# A two-helix minibinder against an HxlR family regulator

A small serine sits at the end of a helix, between a glutamate and a short acidic loop, on the DNA-binding HxlR family transcriptional regulator of *Methanococcus maripaludis*. The surface around it is the target of a 65-residue minibinder with two helices joined by a loop. Every structure and outcome here is computed, and none rests on a binding measurement.

Target sequence: MILKTISKKNVREILILLESTDELYFNEIQKELGVNSGTLDRLLRDLLEQKFVSKRVEEKDVNLPKNYYKITKIGSKALDIFKIEEELKQMQKEL

Starting binder: MSEREEEIARLERLLERRQRGYARKLKERREEGPEYFTEEEFRRRLSFIEEAMAETRRRLRELRS

Structure prediction before any mutation:
């Protein structure tokens, strides 16, 4: 459900954050968004399911594994939906 | 460190990461060519990064003034 996922709160911000940087680990994303860990975890699972992001697990310290996320080409292309939304909003204001 | 100074430092790090991301996108485009993205698709991707950097710079100007 591409549009359902894209319309969820904070998804635009997650995808732009990852598009504009490189890979980030969970706590870095959480800090930038200011959302609780449960909310972020569910959003990232949805983005993984749609293949908008990919995950790399760093397991060098088995007591403190880190999940790193980066945007995929699919997720990057999905950002075009927000550009179309901007265009629609501008057209609405002109009517 | 004050809350204001901590936020400035955070935004400075974020801006640096975004600048590196922008440079990396340009480097990848030069090396891989347009095979993966049309020129319009590439420009749209860059525009998201440019808007993010501009927002970060604006926030820094407000906090530093």
């Amino acid at each position: 459900m591409i549009l359902k996922t894209i319309s969820k709160k904070n998804v635009r911000e997650i995808l732009i954050l990852l598009e504009s940087t490189d890979e980030l680990y969970f706590n870095e994303i959480q800090k930038e968004l200011g959302v609780n860990s449960g909310t972020l975890d569910r959003l990232l699972r949805d983005l993984l399911e749609q293949k908008f992001v990919s995950k790399r697990v760093e397991e060098k310290d088995v007591n403190l594994p880190k999940n790193y996320y980066k945007i995929t080409k699919i997720g990057s292309k999905a950002l075009d939906i927000f550009k179309i939304e901007e265009e629609l909003k501008q057209m609405q204001k002109e009517l | 460190m004050s809350e204001r100074e901590e936020e400035i430092a955070r935004l400075e790090r974020l801006l640096e990461r975004r600048q590196r991301g922008y440079a990396r996108k340009l480097k990848e485009r030069r090396e891989e060519g347009p095979e993966y993205f049309t020129e319009e698709e590439f420009r749209r991707r860059l525009s998201f990064i440019e808007e993010a950097m501009a927002e970060t710079r604006r926030r820094l100007r407000e906090l530093r003034s």

Each candidate is made from, and compared with, the best design so far, called the incumbent. All substitutions are in the binder.

## 1. R44F/R45K

R44F/R45K ranks about level with the starting design, which remains the incumbent. On helix 2, Arg44 forms a salt bridge with target Asp80, whereas Phe44 lies against target Lys83. Lys45 stays in touch with target Ser76, as Arg45 does, and takes over the bridge to Asp80. This may offset the loss, but the two substitutions cannot be judged separately.

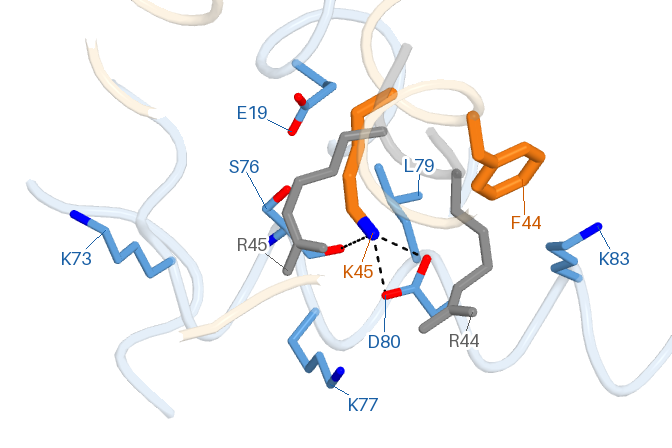
R44F/R45K near target Ser76, Asp80 and Lys83, with old side chains gray, new ones orange and target residues blue. In every panel, a dashed line is a polar contact in that particular model; the text counts only contacts that most of the models share.

## 2. R10E

R10E ranks lower and is dropped. Arg10, on helix 1, rests against target Lys31 and pairs with target Glu32. Glu10 pairs with Lys31 instead. The new salt bridge appears to be a poor exchange, perhaps because it brings a negative charge close to the target's glutamates.

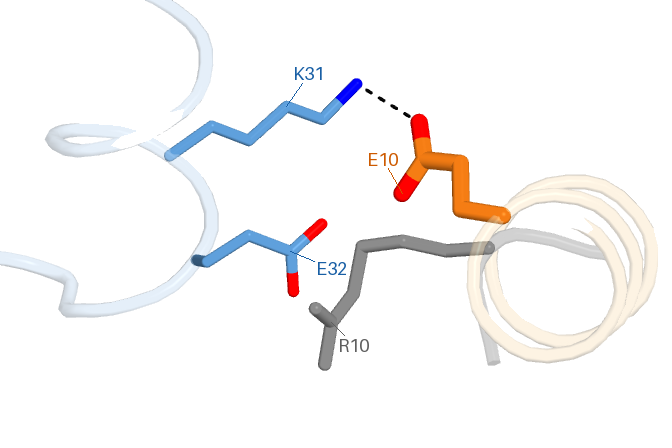
R10E beside target Lys31 and Glu32.

## 3. R10F

R10F ranks higher and becomes the incumbent. Phe10 gives up the bridge to target Glu32 and lies across target Glu28, Lys31 and Glu32, whose side chains offer hydrocarbon stems beneath their charged tips. Binder Glu7 and Arg13 gain salt bridges to target Lys31 and Glu28, respectively. An uncharged residue here may leave the ion pairing to better-placed neighbours.

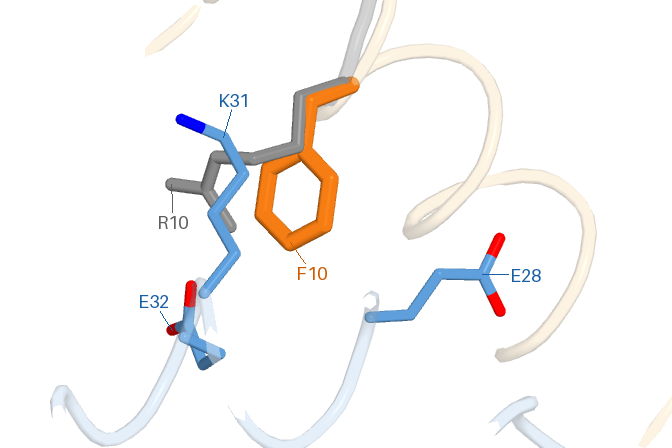
R10F beside target Glu28, Lys31 and Glu32, with the old binder laid onto the new pose.

## 4. E35K

With E35K the design ranks higher, and the substitution is kept. Neither glutamate nor lysine at this loop position makes a lasting contact with the target, so the contacts do not explain the gain.

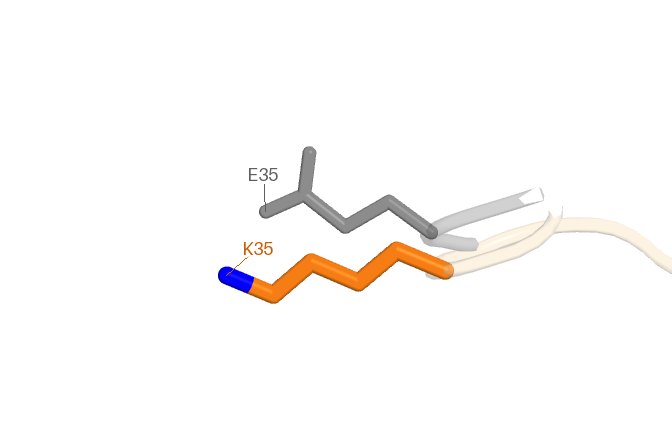
E35K, with no target residue close enough to be drawn.

## 5. I49V

I49V leaves the ranking about unchanged and is not adopted. Ile49, on helix 2, sits against target Ser20, while the shorter valine only grazes target Glu19 and Ser20. The extra carbon seems to contribute little.

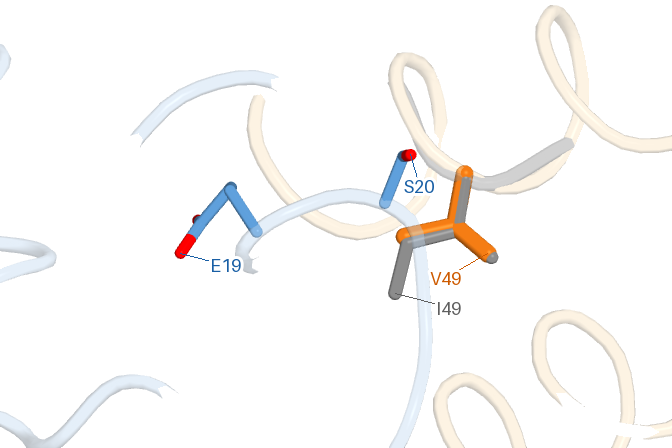
I49V beside target Glu19 and Ser20.

## 6. R18L

R18L ranks far lower, and the incumbent stands. Arg18, on helix 1, hydrogen-bonds to both the backbone and the side chain of target Ser20 and also touches target Thr21. A leucine side chain can form neither bond, which is a plausible cause. The candidate cannot be placed reliably on the target, so its contacts are unknown.

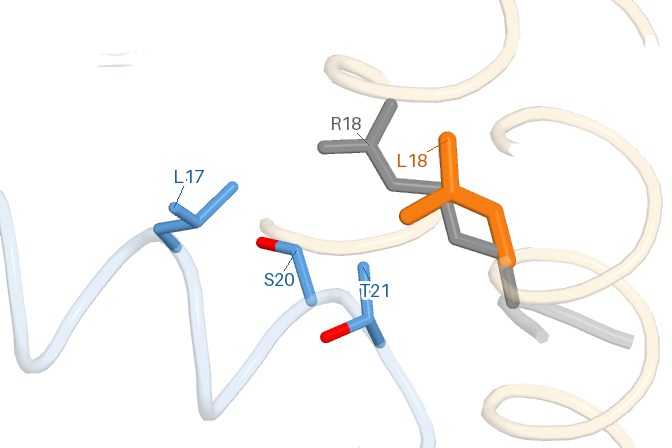
R18L near target Leu17, Ser20 and Thr21.

## 7. R17L

R17L ranks alongside the incumbent and is set aside. This helix 1 position trades a salt bridge with target Glu28 for contact with target Leu24. Its main-chain hydrogen bond to the backbone of target Asp22 survives, which may help it tolerate so different a side chain.

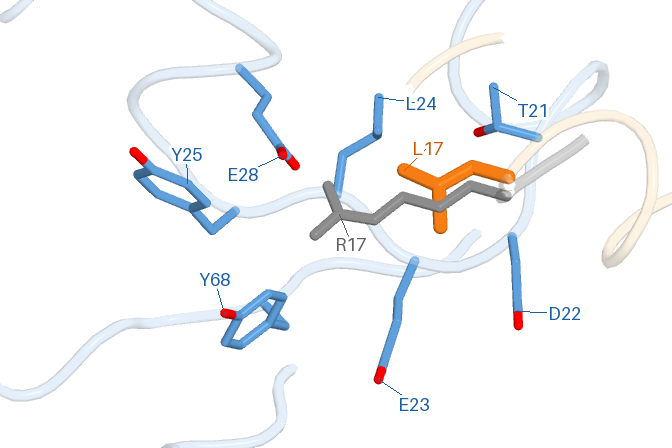
R17L near target Asp22, Leu24 and Glu28.

## 8. R18P

The R18P candidate ranks far lower and is discarded. Proline cannot replace the hydrogen bonds from Arg18 to target Ser20, and it may also distort helix 1. As with leucine, no dependable bound arrangement emerges, so the explanation remains an inference.

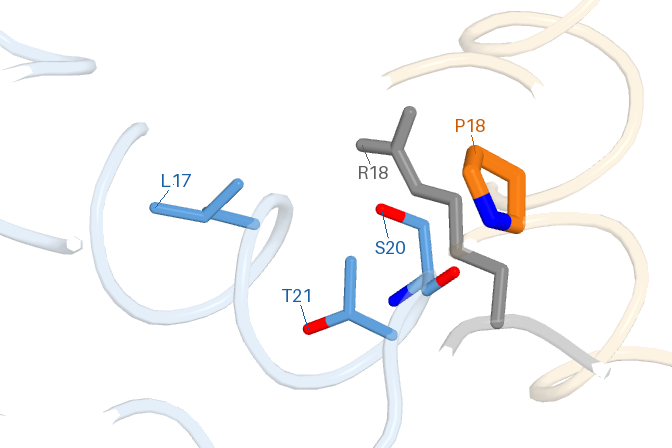
R18P near target Leu17, Ser20 and Thr21.

## 9. R45L

R45L ranks lower and is not kept. In the incumbent, Arg45 bridges target Glu19 and Asp80 and hydrogen-bonds to the backbone and hydroxyl of target Ser76. Leu45 touches Glu19 and Ser76 but makes none of these polar links, and two salt bridges from helix 1 also disappear. Filling this space with hydrocarbon is apparently not enough.

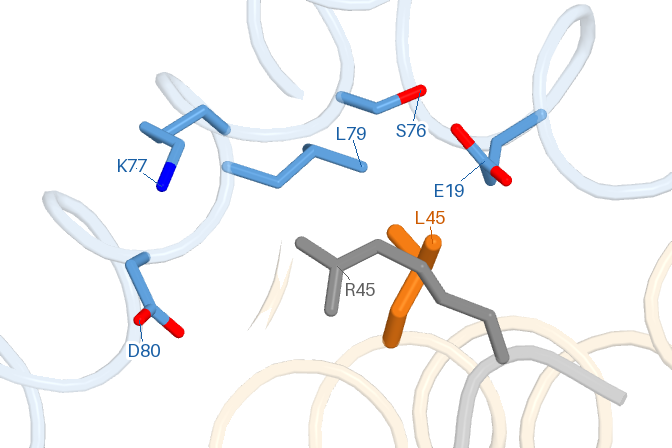
R45L among target Glu19, Ser76 and Asp80.

## 10. F37Q

F37Q ranks far lower, leaving the incumbent in place. From the binder's loop, Phe37 lies against target Lys73, Ser76 and Lys77, whereas Gln37 finds no stable contact. Binder Glu28 also loses its salt bridge to Lys73, and binder Tyr36 its backbone hydrogen bond to Lys77. The ring probably seats the loop on the lysine stems and so positions these polar partners.

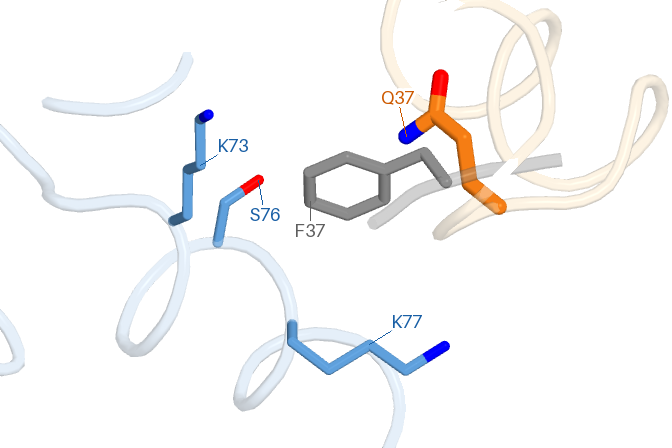
F37Q beside target Lys73, Ser76 and Lys77.

## 11. F48I

F48I ranks higher and is carried forward. On helix 2, Phe48 touches target Ile16, Glu19 and Ser20, while Ile48 retains only the last two. Two salt bridges elsewhere are also lost. A smaller side chain may fit more easily, but the contacts alone do not account for the improvement.

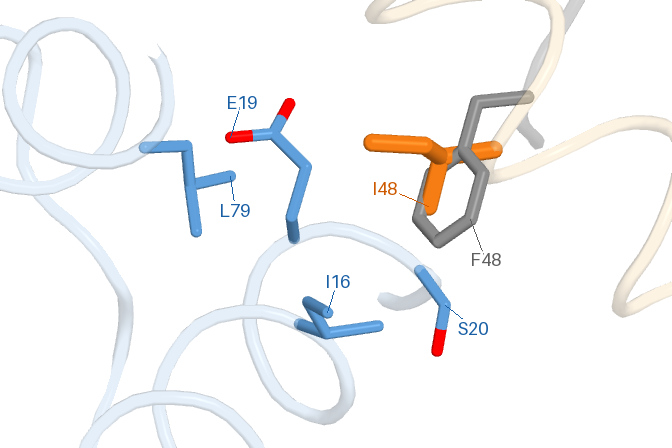
F48I near target Ile16, Glu19, Ser20 and Leu79.

## 12. R18T

With R18T the design ranks far lower, so Arg18 stays. Thr18 still touches target Ser20 but makes neither of arginine's hydrogen bonds, and binder Ile48 loses contact with that serine. Polarity alone seems insufficient, as threonine's hydroxyl may sit too near its own backbone to reach.

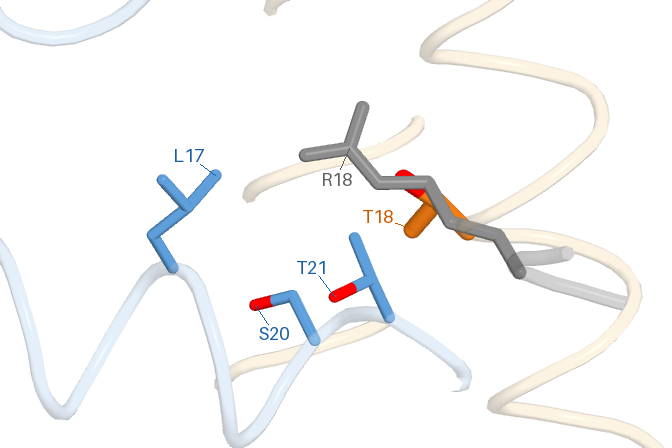
R18T near target Leu17, Ser20 and Thr21.

## 13. R18N

R18N ranks about the same as the incumbent and does not replace it. Of arginine's contacts, Asn18 keeps only the hydrogen bond to the backbone of target Ser20. Set beside leucine, proline and threonine, this suggests that the bond matters more than positive charge or bulk.

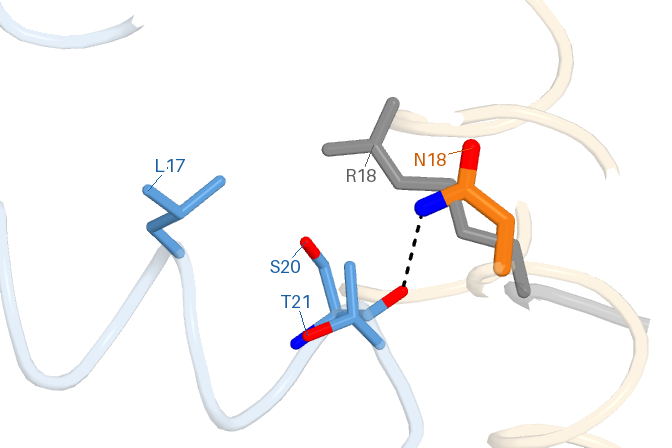
R18N near target Leu17, Ser20 and Thr21.

## 14. F10K

F10K ranks lower and is dropped. Phe10 rests on target Glu28 and Lys31, but Lys10 holds no persistent contact, and binder Glu7 loses its bridge to Lys31. Arginine, glutamate and lysine all appear to suit this patch of mixed charge less well than phenylalanine does.

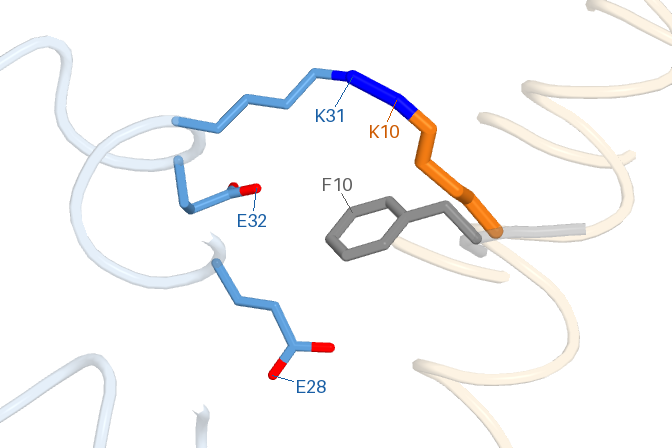
F10K beside target Glu28, Lys31 and Glu32.

## 15. R18H/R45H

R18H/R45H ranks higher and becomes the incumbent. His18 preserves both hydrogen bonds to target Ser20. His45 touches target Glu19 and Ser76, keeps the bond to the Ser76 backbone and replaces the salt bridge to target Asp80 with a hydrogen bond. Binder Arg17 also gains contacts with target Thr21, Asp22 and Glu23, although binder Arg24 loses its bridge to Asp22.

Histidine may supply the useful hydrogen bonds with less flexibility to lose than arginine. Neither substitution is tried alone, so the credit belongs to the pair.

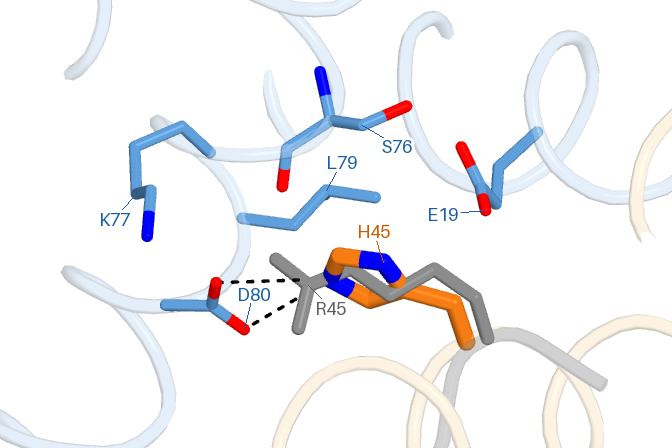
R45H among target Glu19, Ser76 and Asp80.

## 16. F10A

F10A ranks about level, and the incumbent keeps Phe10. Where the ring covers target Glu28 and Lys31, alanine merely brushes Lys31, while binder Leu14 gains contact with target Glu32. Binder His18 loses its bond to the target Ser20 side chain but retains the backbone bond. The earlier gain at position 10 may owe more to removing a charge than to adding a ring.

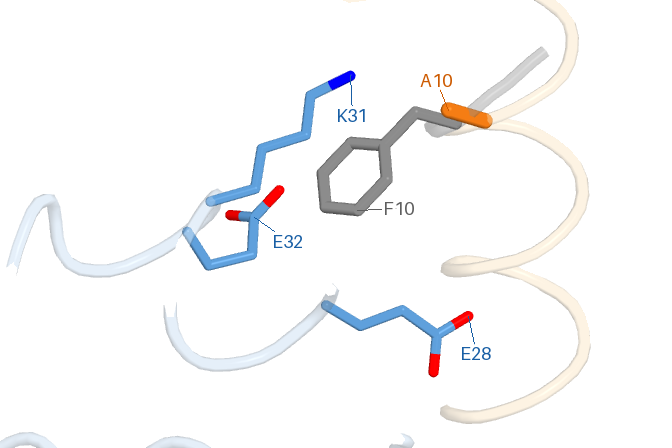
F10A beside target Glu28, Lys31 and Glu32.

## What this target wants from a binder

The best design is candidate 15, which carries R10F/R18H/E35K/R45H/F48I. It ranks far higher than the start, and its interface is predicted with confidence.

Final binder: MSEREEEIAFLERLLERHQRGYARKLKERREEGPKYFTEEEFRRHLSIIEEAMAETRRRLRELRS

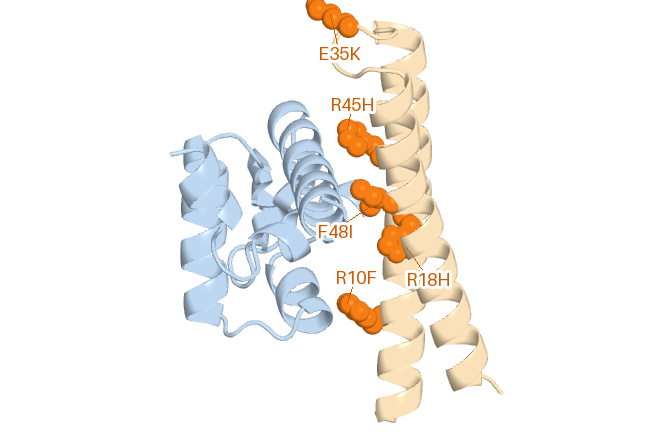
The final complex, with the target pale blue, the binder pale orange and side chains that differ from the start as orange spheres.

The predictions favor an interface carried by binder positions 18, 37 and 45. Position 18 calls for a hydrogen-bond donor that reaches the backbone of target Ser20, as histidine, arginine and asparagine do. Position 37 is well served by phenylalanine against target Lys73, Ser76 and Lys77. Position 45 suits a donor, such as histidine or arginine, that links target Ser76 and Asp80.

Elsewhere on the binder, they favor an uncharged residue at 10, isoleucine over phenylalanine at 48 and, for no evident structural reason, lysine over glutamate at 35. Leucine at 17 and valine at 49 are tolerated. The predictions weigh against charge at 10 and leucine at 45, and most heavily against glutamine at 37 and leucine, proline or threonine at 18.